The site on uteroglobin posed a problem of mixed chemistry. Its helices presented nonpolar valine, isoleucine and methionine side chains among acidic and basic ones, so a binder had to cover greasy surface while accommodating charges of both signs.

The target sequence was: MKPAIAFALVSLALCCSPASAEICSSFLDVVKTLIVGTPSSFETAVDVFSPDADMKVATNGLKKLLDSIPENKKDSIMRLMEKIIKSPQCA

The starting binder, a 113-residue nanobody numbered sequentially along its chain, was: DVQLQASGGGSVQAGGSLRLSCVASQNLSSDSNIGWYRQVPGSQRERVALIFDGEPYYAGSVEGRFTISRDNAKNSIYLQMNNLKPEDSAVYYCRAQIDREYWGQGTQVTVSS

This is the structural model for those sequences.
């Protein structure tokens, strides 16, 4: 087998690796903890992406804003999130 | 329509444990979002525990003391409450989001000091 073909096949396999799926899952964890998590669980989820200090300040500010929303409005956001996750467009 | 039947409440001394149960009238899919809420008279209902997209989430005030779980074979949702405190006293409601939102009738939990 030619070396270039072997390299292309290995590269394609790496693009379809579990690491790529885990990256998408890690972002979903950030969104879930933003809405329904504690500040500490949200910070932990964000830390997976190695945020710099400015990013941490911004995301903590966003978390505080989300935590100030009344529970009935958070329930509406959660119901929409459930529809998005389950939609054919995202499956 | 889905009906949720909550049970397991009662009176207990501080530091005690209770296990709440909620039985659904039809099958809950593994992807259904389920949770427990509580309400003290004169206050809004607050989220206590939630299984959202298959992962458990807890209010900060109960984390480490309460555990939410589900048994799909029994169409049941549970809340194990350990190390109970007087401020945990409330009516506890189970909730399921399936095709729409369904609520149980509530079960009273009273924790005396």
């Amino acid at each position: 087998m030619k070396p270039a073909i072997a390299f292309a096949l290995v590269s394609l396999a790496l693009c379809c690796s579990p690491a790529s799926a885990e990256i998408c899952s890690s972002f979903l964890d950030v969104v879930k903890t933003l809405i329904v998590g504690t500040p500490s669980s949200f910070e932990t989820a964000v830390d997976v992406f190695s945020p710099d200090a400015d990013m941490k300040v911004a995301t903590n500010g966003l978390k505080k804003l989300l935590d100030s929303i009344p529970e009935n409005k958070k329930d509406s956001i959660m119901r929409l999130m459930e529809k998005i996750i389950k939609s054919p467009q995202c499956a | 329509d889905v009906q949720l039947q909550a049970s397991g409440g009662g009176s207990v001394q501080a530091g005690g444990s209770l296990r709440l149960s909620c039985v659904a009238s039809q099958n809950l899919s593994s992807d259904s979002n389920i949770g427990w809420y509580r309400q003290v008279p004169g206050s809004q209902r607050e989220r206590v525990a939630l299984i959202f997209d298959g992962e458990p989430y807890y209010a900060g005030s109960v984390e480490g003391r309460f555990t939410i779980s589900r048994d799909n074979a029994k169409n049941s949702i549970y809340l194990q409450m350990n190390n109970l405190k007087p401020e945990d006293s409330a009516v506890y409601y189970c909730r399921a989001q399936i095709d729409r939102e369904y609520w149980g009738q509530g079960t009273q939990v009273t924790v005396s000091s």

All structures and changes in binding were computed, and none was checked by measurement. Each mutant was compared with the template, the best design up to that point.

In the starting model, the binder's CDR2 loop placed Phe52 against target Lys32, Met81 and Glu82, Asp53 against target Lys32 and Ile85, and Tyr57 against target Lys32, Thr33 and Val36. The binder's framework also contributed, with Arg47 forming a salt bridge to target Glu71.

Tryptophan in place of Asn33, in CDR1, was predicted to leave binding about the same. Asparagine had touched only target Glu82, whereas the indole also reached Asp75, Met78 and Arg79, and binder Asp31 gained a salt bridge to target Lys86. Covering more of this largely charged patch was apparently not enough, and the mutation was not kept.

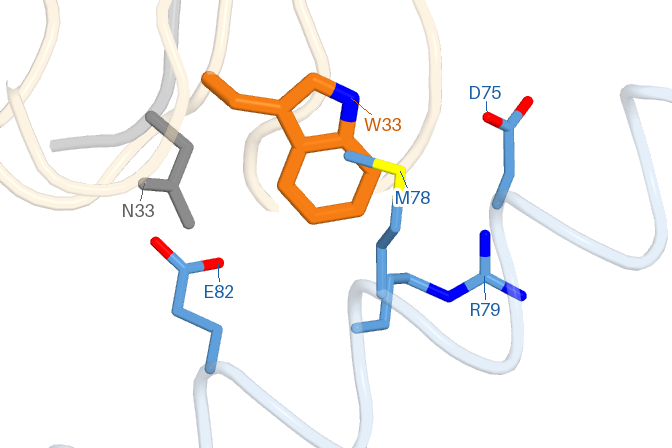
Tryptophan in place of Asn33 near target Asp75, Met78, Arg79 and Glu82, with the old side chain gray, the new one orange and target residues blue. The close-ups each come from a single predicted structure, whose polar contacts are dashed; the description keeps to bonds found in a majority of the models.

Tyrosine in place of Phe52 was predicted to weaken binding. The mutant had no reliable pose, so its contacts could not be read. The only addition was a hydroxyl at the ring's tip, which may have been awkward to accommodate near target Met81.

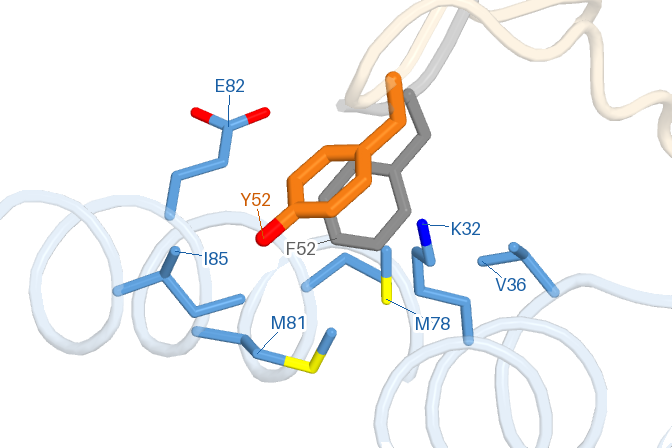
Tyrosine in place of Phe52, with target Lys32, Met81 and Glu82.

Serine in place of Asp31, together with glycine in place of framework-adjacent Leu50 in CDR2, made no appreciable difference to predicted binding. The backbone hydrogen bond from position 31 to target Lys86 disappeared, as did the leucine's contact with target Val36. The pose shifted, bringing binder Ser32 onto target Ile85 and binder Arg47 from target Val36 to Met78, which perhaps offset the losses. The template stayed.

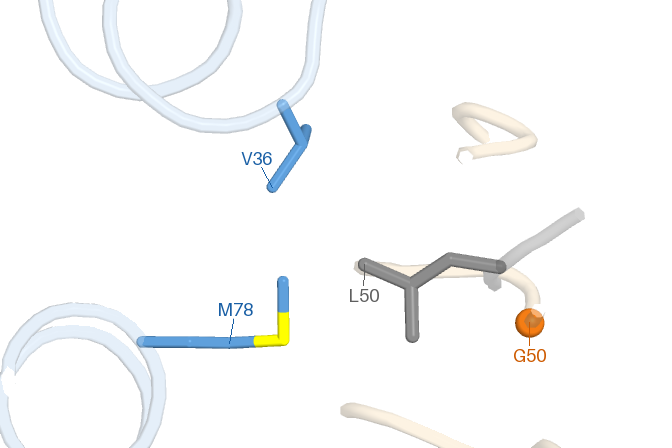
Glycine in place of Leu50, with target Val36 and Met78.

With arginine in place of Asp31 and leucine in place of Tyr57, binding was predicted to weaken sharply, and no dependable pose emerged. Arginine would have brought positive charge near target Lys86, while leucine removed the ring lying over target Val36. Either could have been responsible.

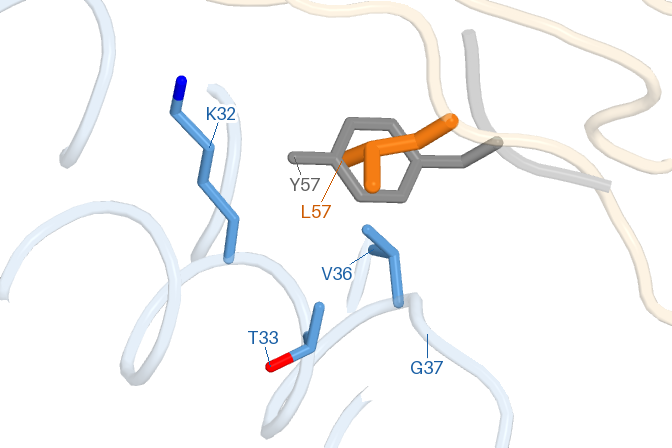
Leucine in place of Tyr57, with target Lys32, Thr33 and Val36.

Aspartate in place of Glu101, in CDR3, had essentially no predicted effect. The shorter acid formed a salt bridge with target Arg79 but remained near the like charge of target Asp75. Binder Glu55 likewise picked up both an attraction, to target Lys32, and a repulsion, from target Asp29. These may have cancelled, and Glu101 was retained.

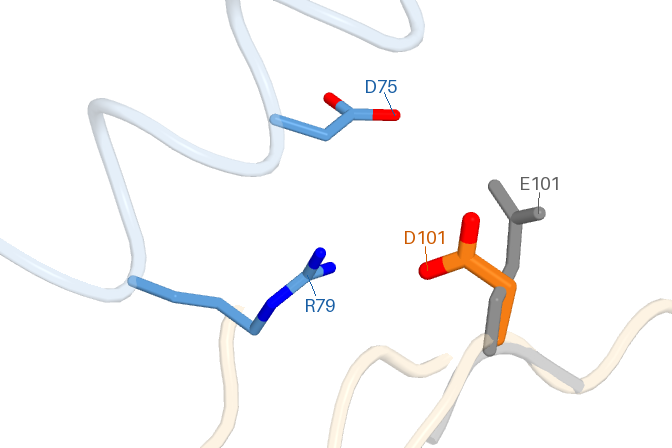
Aspartate in place of Glu101 near target Asp75 and Arg79, with the old binder laid onto the new pose.

Histidine in place of Tyr57, combined with alanine in place of Gln97, was predicted to impair binding. The pose was too uncertain to interpret. Histidine offered target Val36 a smaller, more polar ring, and alanine removed the CDR3 side chain that had rested on target Arg79, but their effects could not be separated.

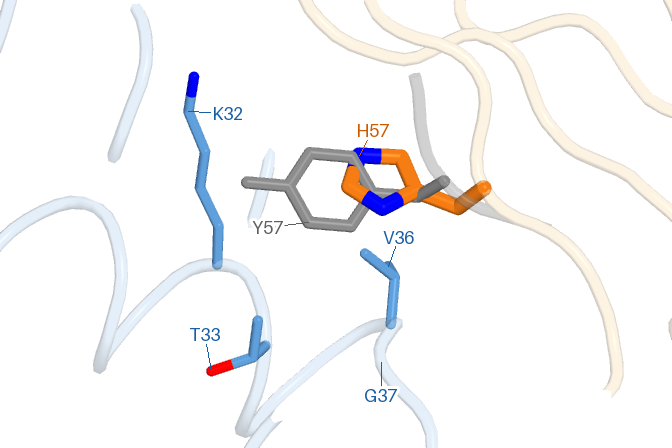
Histidine in place of Tyr57, with target Lys32, Thr33 and Val36.

A mutant with glutamate in place of Asp31 and arginine in place of Tyr57 was predicted to bind far more weakly. It could not be placed with confidence. Glutamate preserved the charge at 31, so suspicion fell more on arginine, a cation introduced beside target Lys32 and nonpolar Val36.

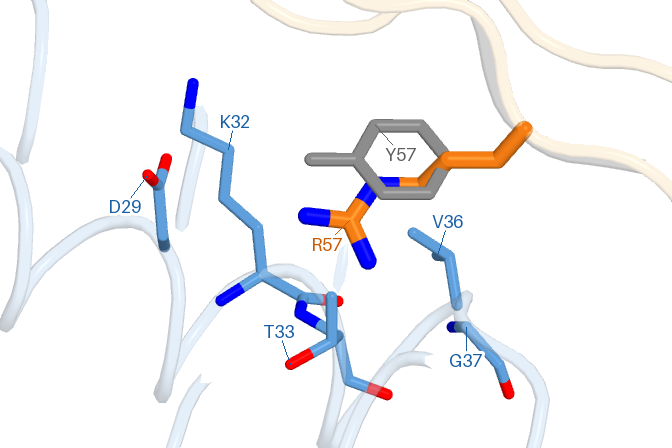
Arginine in place of Tyr57 near target Asp29, Lys32 and Val36, with the mutant laid onto the template's pose.

Isoleucine in place of Phe52 was predicted to impair binding severely, leaving no trustworthy pose. Since isoleucine is also hydrophobic, greasiness alone seemed insufficient. A short, branched side chain probably could not span target Lys32, Met81 and Glu82 as the flat ring had.

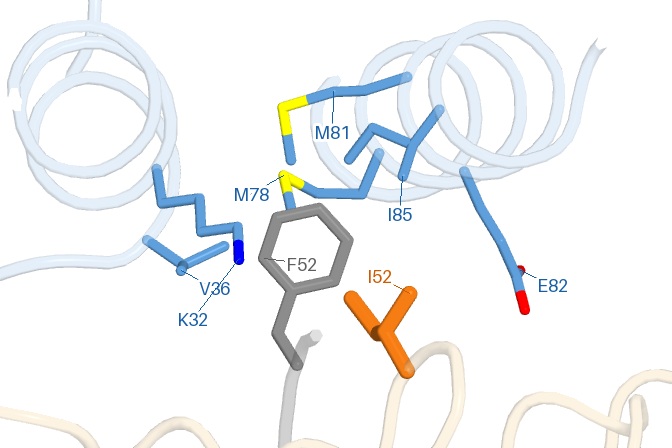
Isoleucine in place of Phe52, with target Lys32, Met81 and Glu82.

Asparagine in place of Phe52 also brought a large predicted weakening, again without a settled pose. The small amide gave up both the ring's area and its nonpolar face toward target Met81, supporting the idea that this position needed a broad aromatic surface.

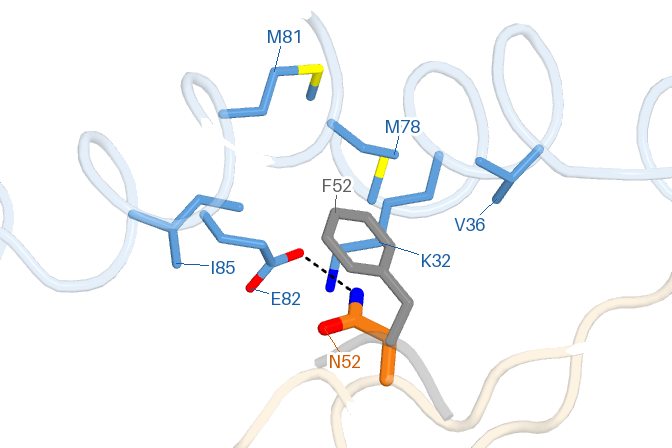
Asparagine in place of Phe52, with target Lys32, Met81 and Glu82.

Arginine in place of Asn33 was predicted to strengthen binding. Where asparagine had merely touched target Glu82, arginine formed salt bridges to both Asp75 and Glu82 and lay against Met78. Binder Asp31 gained a salt bridge to target Lys86, while binder Gln97 lost its packing on target Arg79. Tryptophan had reached the same residues without benefit, so complementary charge was the likely advantage. This mutant became the template.

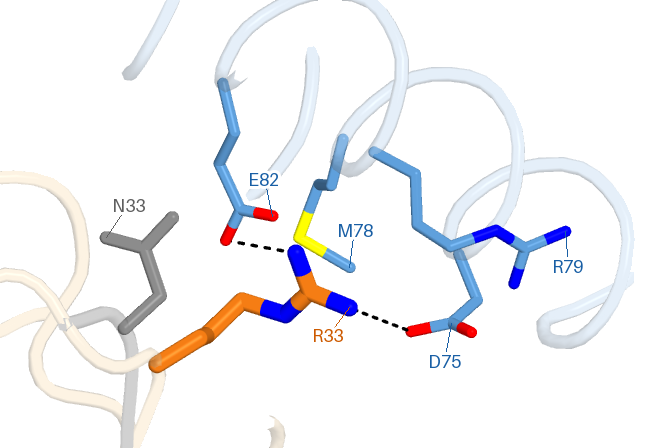
Arginine in place of Asn33, with target Asp75, Met78, Arg79 and Glu82.

Phenylalanine in place of Tyr57 was predicted to improve binding further and was carried forward. Both rings sat against target Lys32 and Val36, so the contacts did not explain the gain. Possibly the hydroxyl had paid a cost for leaving water without finding a partner.

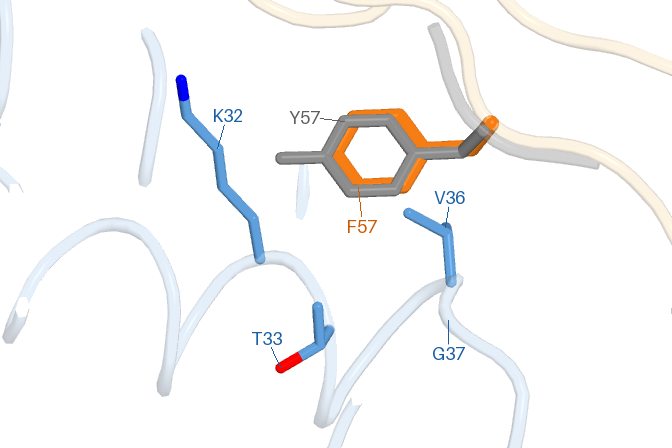
Phenylalanine in place of Tyr57, with target Lys32, Thr33 and Val36.

Leucine in place of Phe57, along with proline in place of Glu101, was predicted to weaken binding greatly. No credible pose remained. Proline removed an acid near target Asp75 but could have distorted CDR3, and leucine again took away the ring over target Lys32 and Val36. Neither was tested alone.

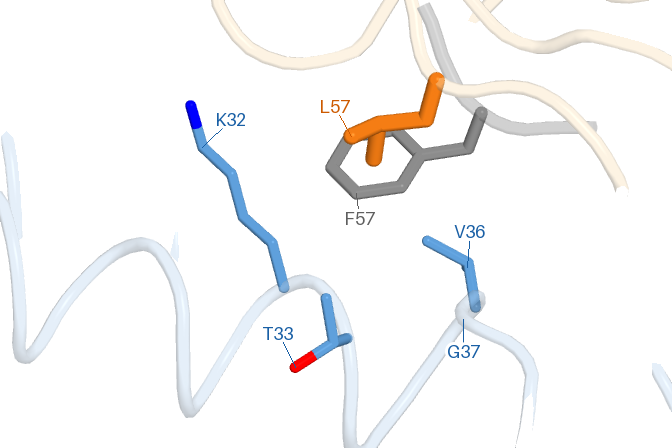
Leucine in place of Phe57, with target Lys32, Thr33 and Val36.

For valine in place of Asp53 with aspartate in place of Phe57, the prediction was a severe impairment of binding, with the pose unresolved. Valine could not keep the salt bridge to target Lys32, and aspartate put a charge where a ring had covered target Val36. The latter fitted the other losses at 57, though the pairing left the cause open.

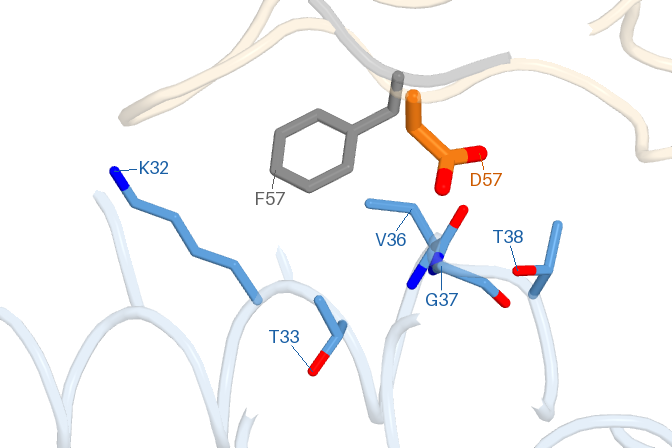
Aspartate in place of Phe57 near target Lys32 and Val36, with the mutant laid onto the template's pose.

Serine in place of Asp31 plus tyrosine in place of Phe52 was predicted to impair binding. Serine lost the salt bridge to target Lys86. Tyrosine made a hydrogen bond to the backbone of target Met78 but no longer touched Met81. Tyrosine alone had already been unfavorable, suggesting that this bond was a poor trade for nonpolar contact, although the lost salt bridge may also have counted.

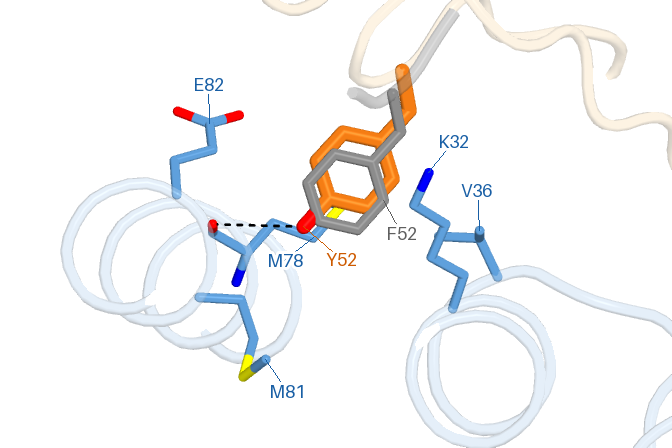
Tyrosine in place of Phe52, with target Lys32, Met78, Met81 and Glu82.

Tryptophan in place of Phe52 and leucine in place of Asp53 were together predicted to strengthen binding. The indole kept target Lys32, Met78 and Met81, extended to Ile35 and Val36, and formed a hydrogen bond to Glu82. Leucine surrendered the salt bridge to target Lys32 but still lay against Lys32 and Ile85, with a backbone hydrogen bond to the lysine. Fuller nonpolar coverage plausibly explained the gain, though neither mutation could be credited separately. Both entered the template.

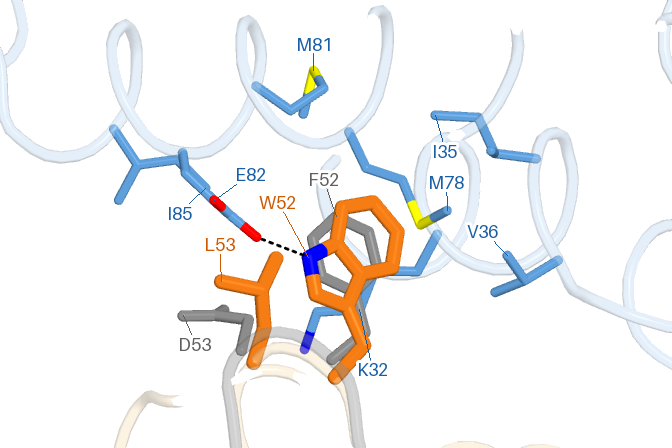
Tryptophan in place of Phe52 and leucine in place of Asp53, with target Lys32, Ile35, Val36, Met78, Met81, Glu82 and Ile85.

Predicted binding hardly changed with serine in place of Glu55 and aspartate in place of Ile98. At 55, in CDR2, a salt bridge to target Lys32 became a hydrogen bond and the repulsion from target Asp29 vanished, perhaps an even exchange. Position 98, in CDR3, made no steady contact in either form. Neither mutation was adopted.

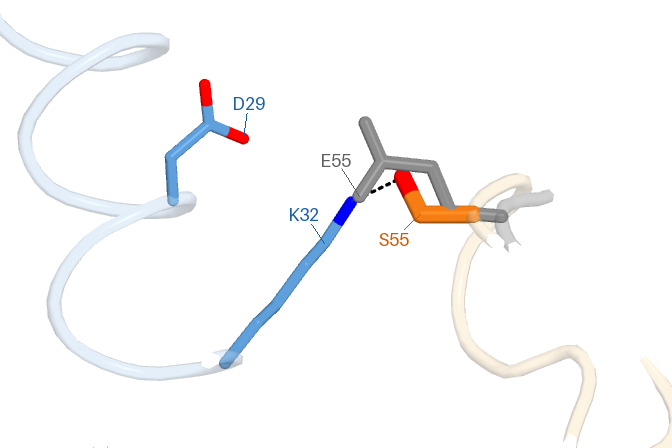
Serine in place of Glu55, with target Asp29 and Lys32.

Asparagine in place of Leu50, paired with tryptophan in place of Tyr58, was predicted to weaken binding considerably. Leucine had rested on target Val36, whereas asparagine only grazed Val36 and Met78, and position 58 stayed marginal near target Thr38. Binder Tyr37 lost a hydrogen bond to target Glu71, and binder Arg33 came near the like charge of target Arg79, although binder Arg47 gained a hydrogen bond to the backbone of target Val36. Glycine at 50 had been tolerated in another pairing, so losing leucine did not by itself seem a sufficient explanation.

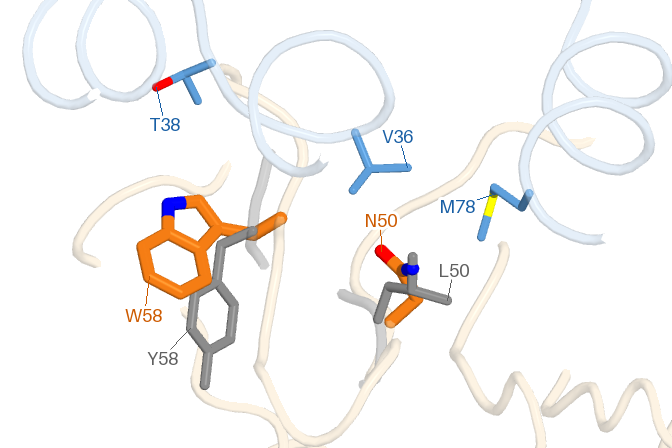
Asparagine in place of Leu50 and tryptophan in place of Tyr58, with target Val36, Thr38 and Met78.

Tyrosine in place of Leu50 with arginine in place of Trp52 was predicted to impair binding heavily. The model gave no reliable pose. Arginine put a charge where the indole had covered nonpolar residues beside target Lys32, and tyrosine may have crowded target Val36.

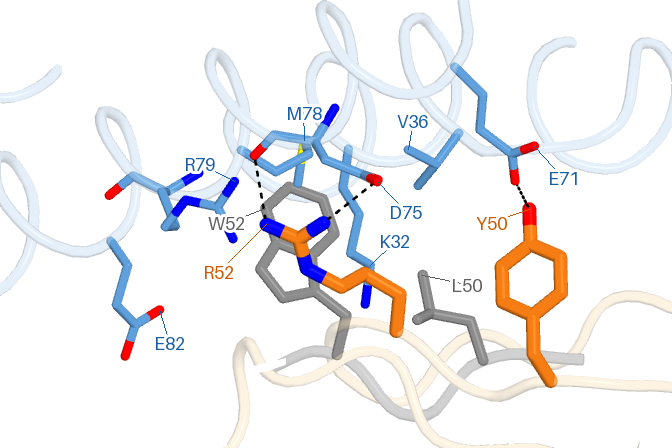
Tyrosine in place of Leu50 and arginine in place of Trp52, with target Lys32, Val36, Met78 and Glu82.

Histidine in place of Phe57 and alanine in place of Gln97 were predicted to weaken binding on this template too. Histidine still touched target Lys32 and Val36, while alanine lost only a glancing contact with target Arg79. Binder Arg33 again approached target Arg79, and binder Arg47 again bonded to the backbone of target Val36. The more polar ring was a plausible cause, but it was not isolated.

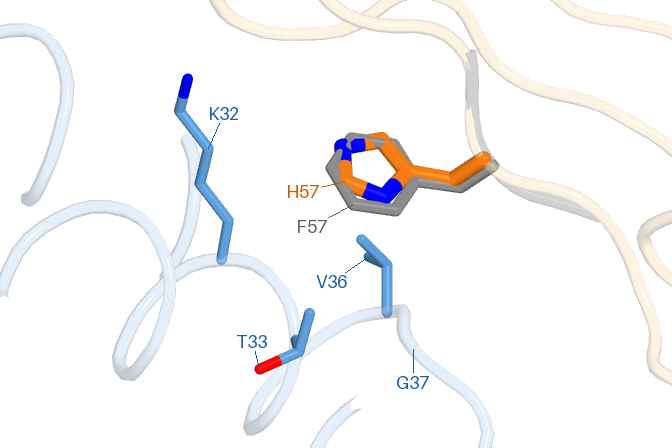
Histidine in place of Phe57, with target Lys32, Thr33 and Val36.

The best design overall carried Arg33, Trp52, Leu53 and Phe57. It was predicted to bind far better than the start, with moderate confidence in the modelled interface.

Its sequence was: DVQLQASGGGSVQAGGSLRLSCVASQNLSSDSRIGWYRQVPGSQRERVALIWLGEPFYAGSVEGRFTISRDNAKNSIYLQMNNLKPEDSAVYYCRAQIDREYWGQGTQVTVSS

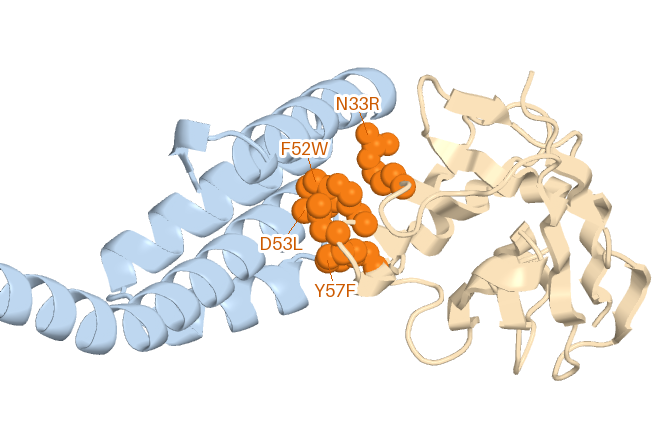
The final complex, with the target pale blue, the binder pale orange and side chains that differ from the start as orange spheres.

The predictions favored a nonpolar CDR2 center bordered by matched charges. Binder position 52 called for a broad aromatic side chain against target Ile35, Val36, Met78 and Met81, with tryptophan best when accompanied by leucine at 53 against target Ile85. Position 57 favored phenylalanine over target Lys32 and Val36, and position 33 favored arginine bridging target Asp75 and Glu82. Around these, the best model had salt bridges from binder Asp31, Arg47, Glu55 and Arg95 to target Lys86, Glu71, Lys32 and Asp75, respectively, though their individual worth was not established. The predictions argued against tyrosine, isoleucine or asparagine at 52, and bulk without charge at 33 brought no gain. Less certainly, because they came only in paired mutants, they also disfavored arginine at 52 and aliphatic, charged or histidine side chains at 57.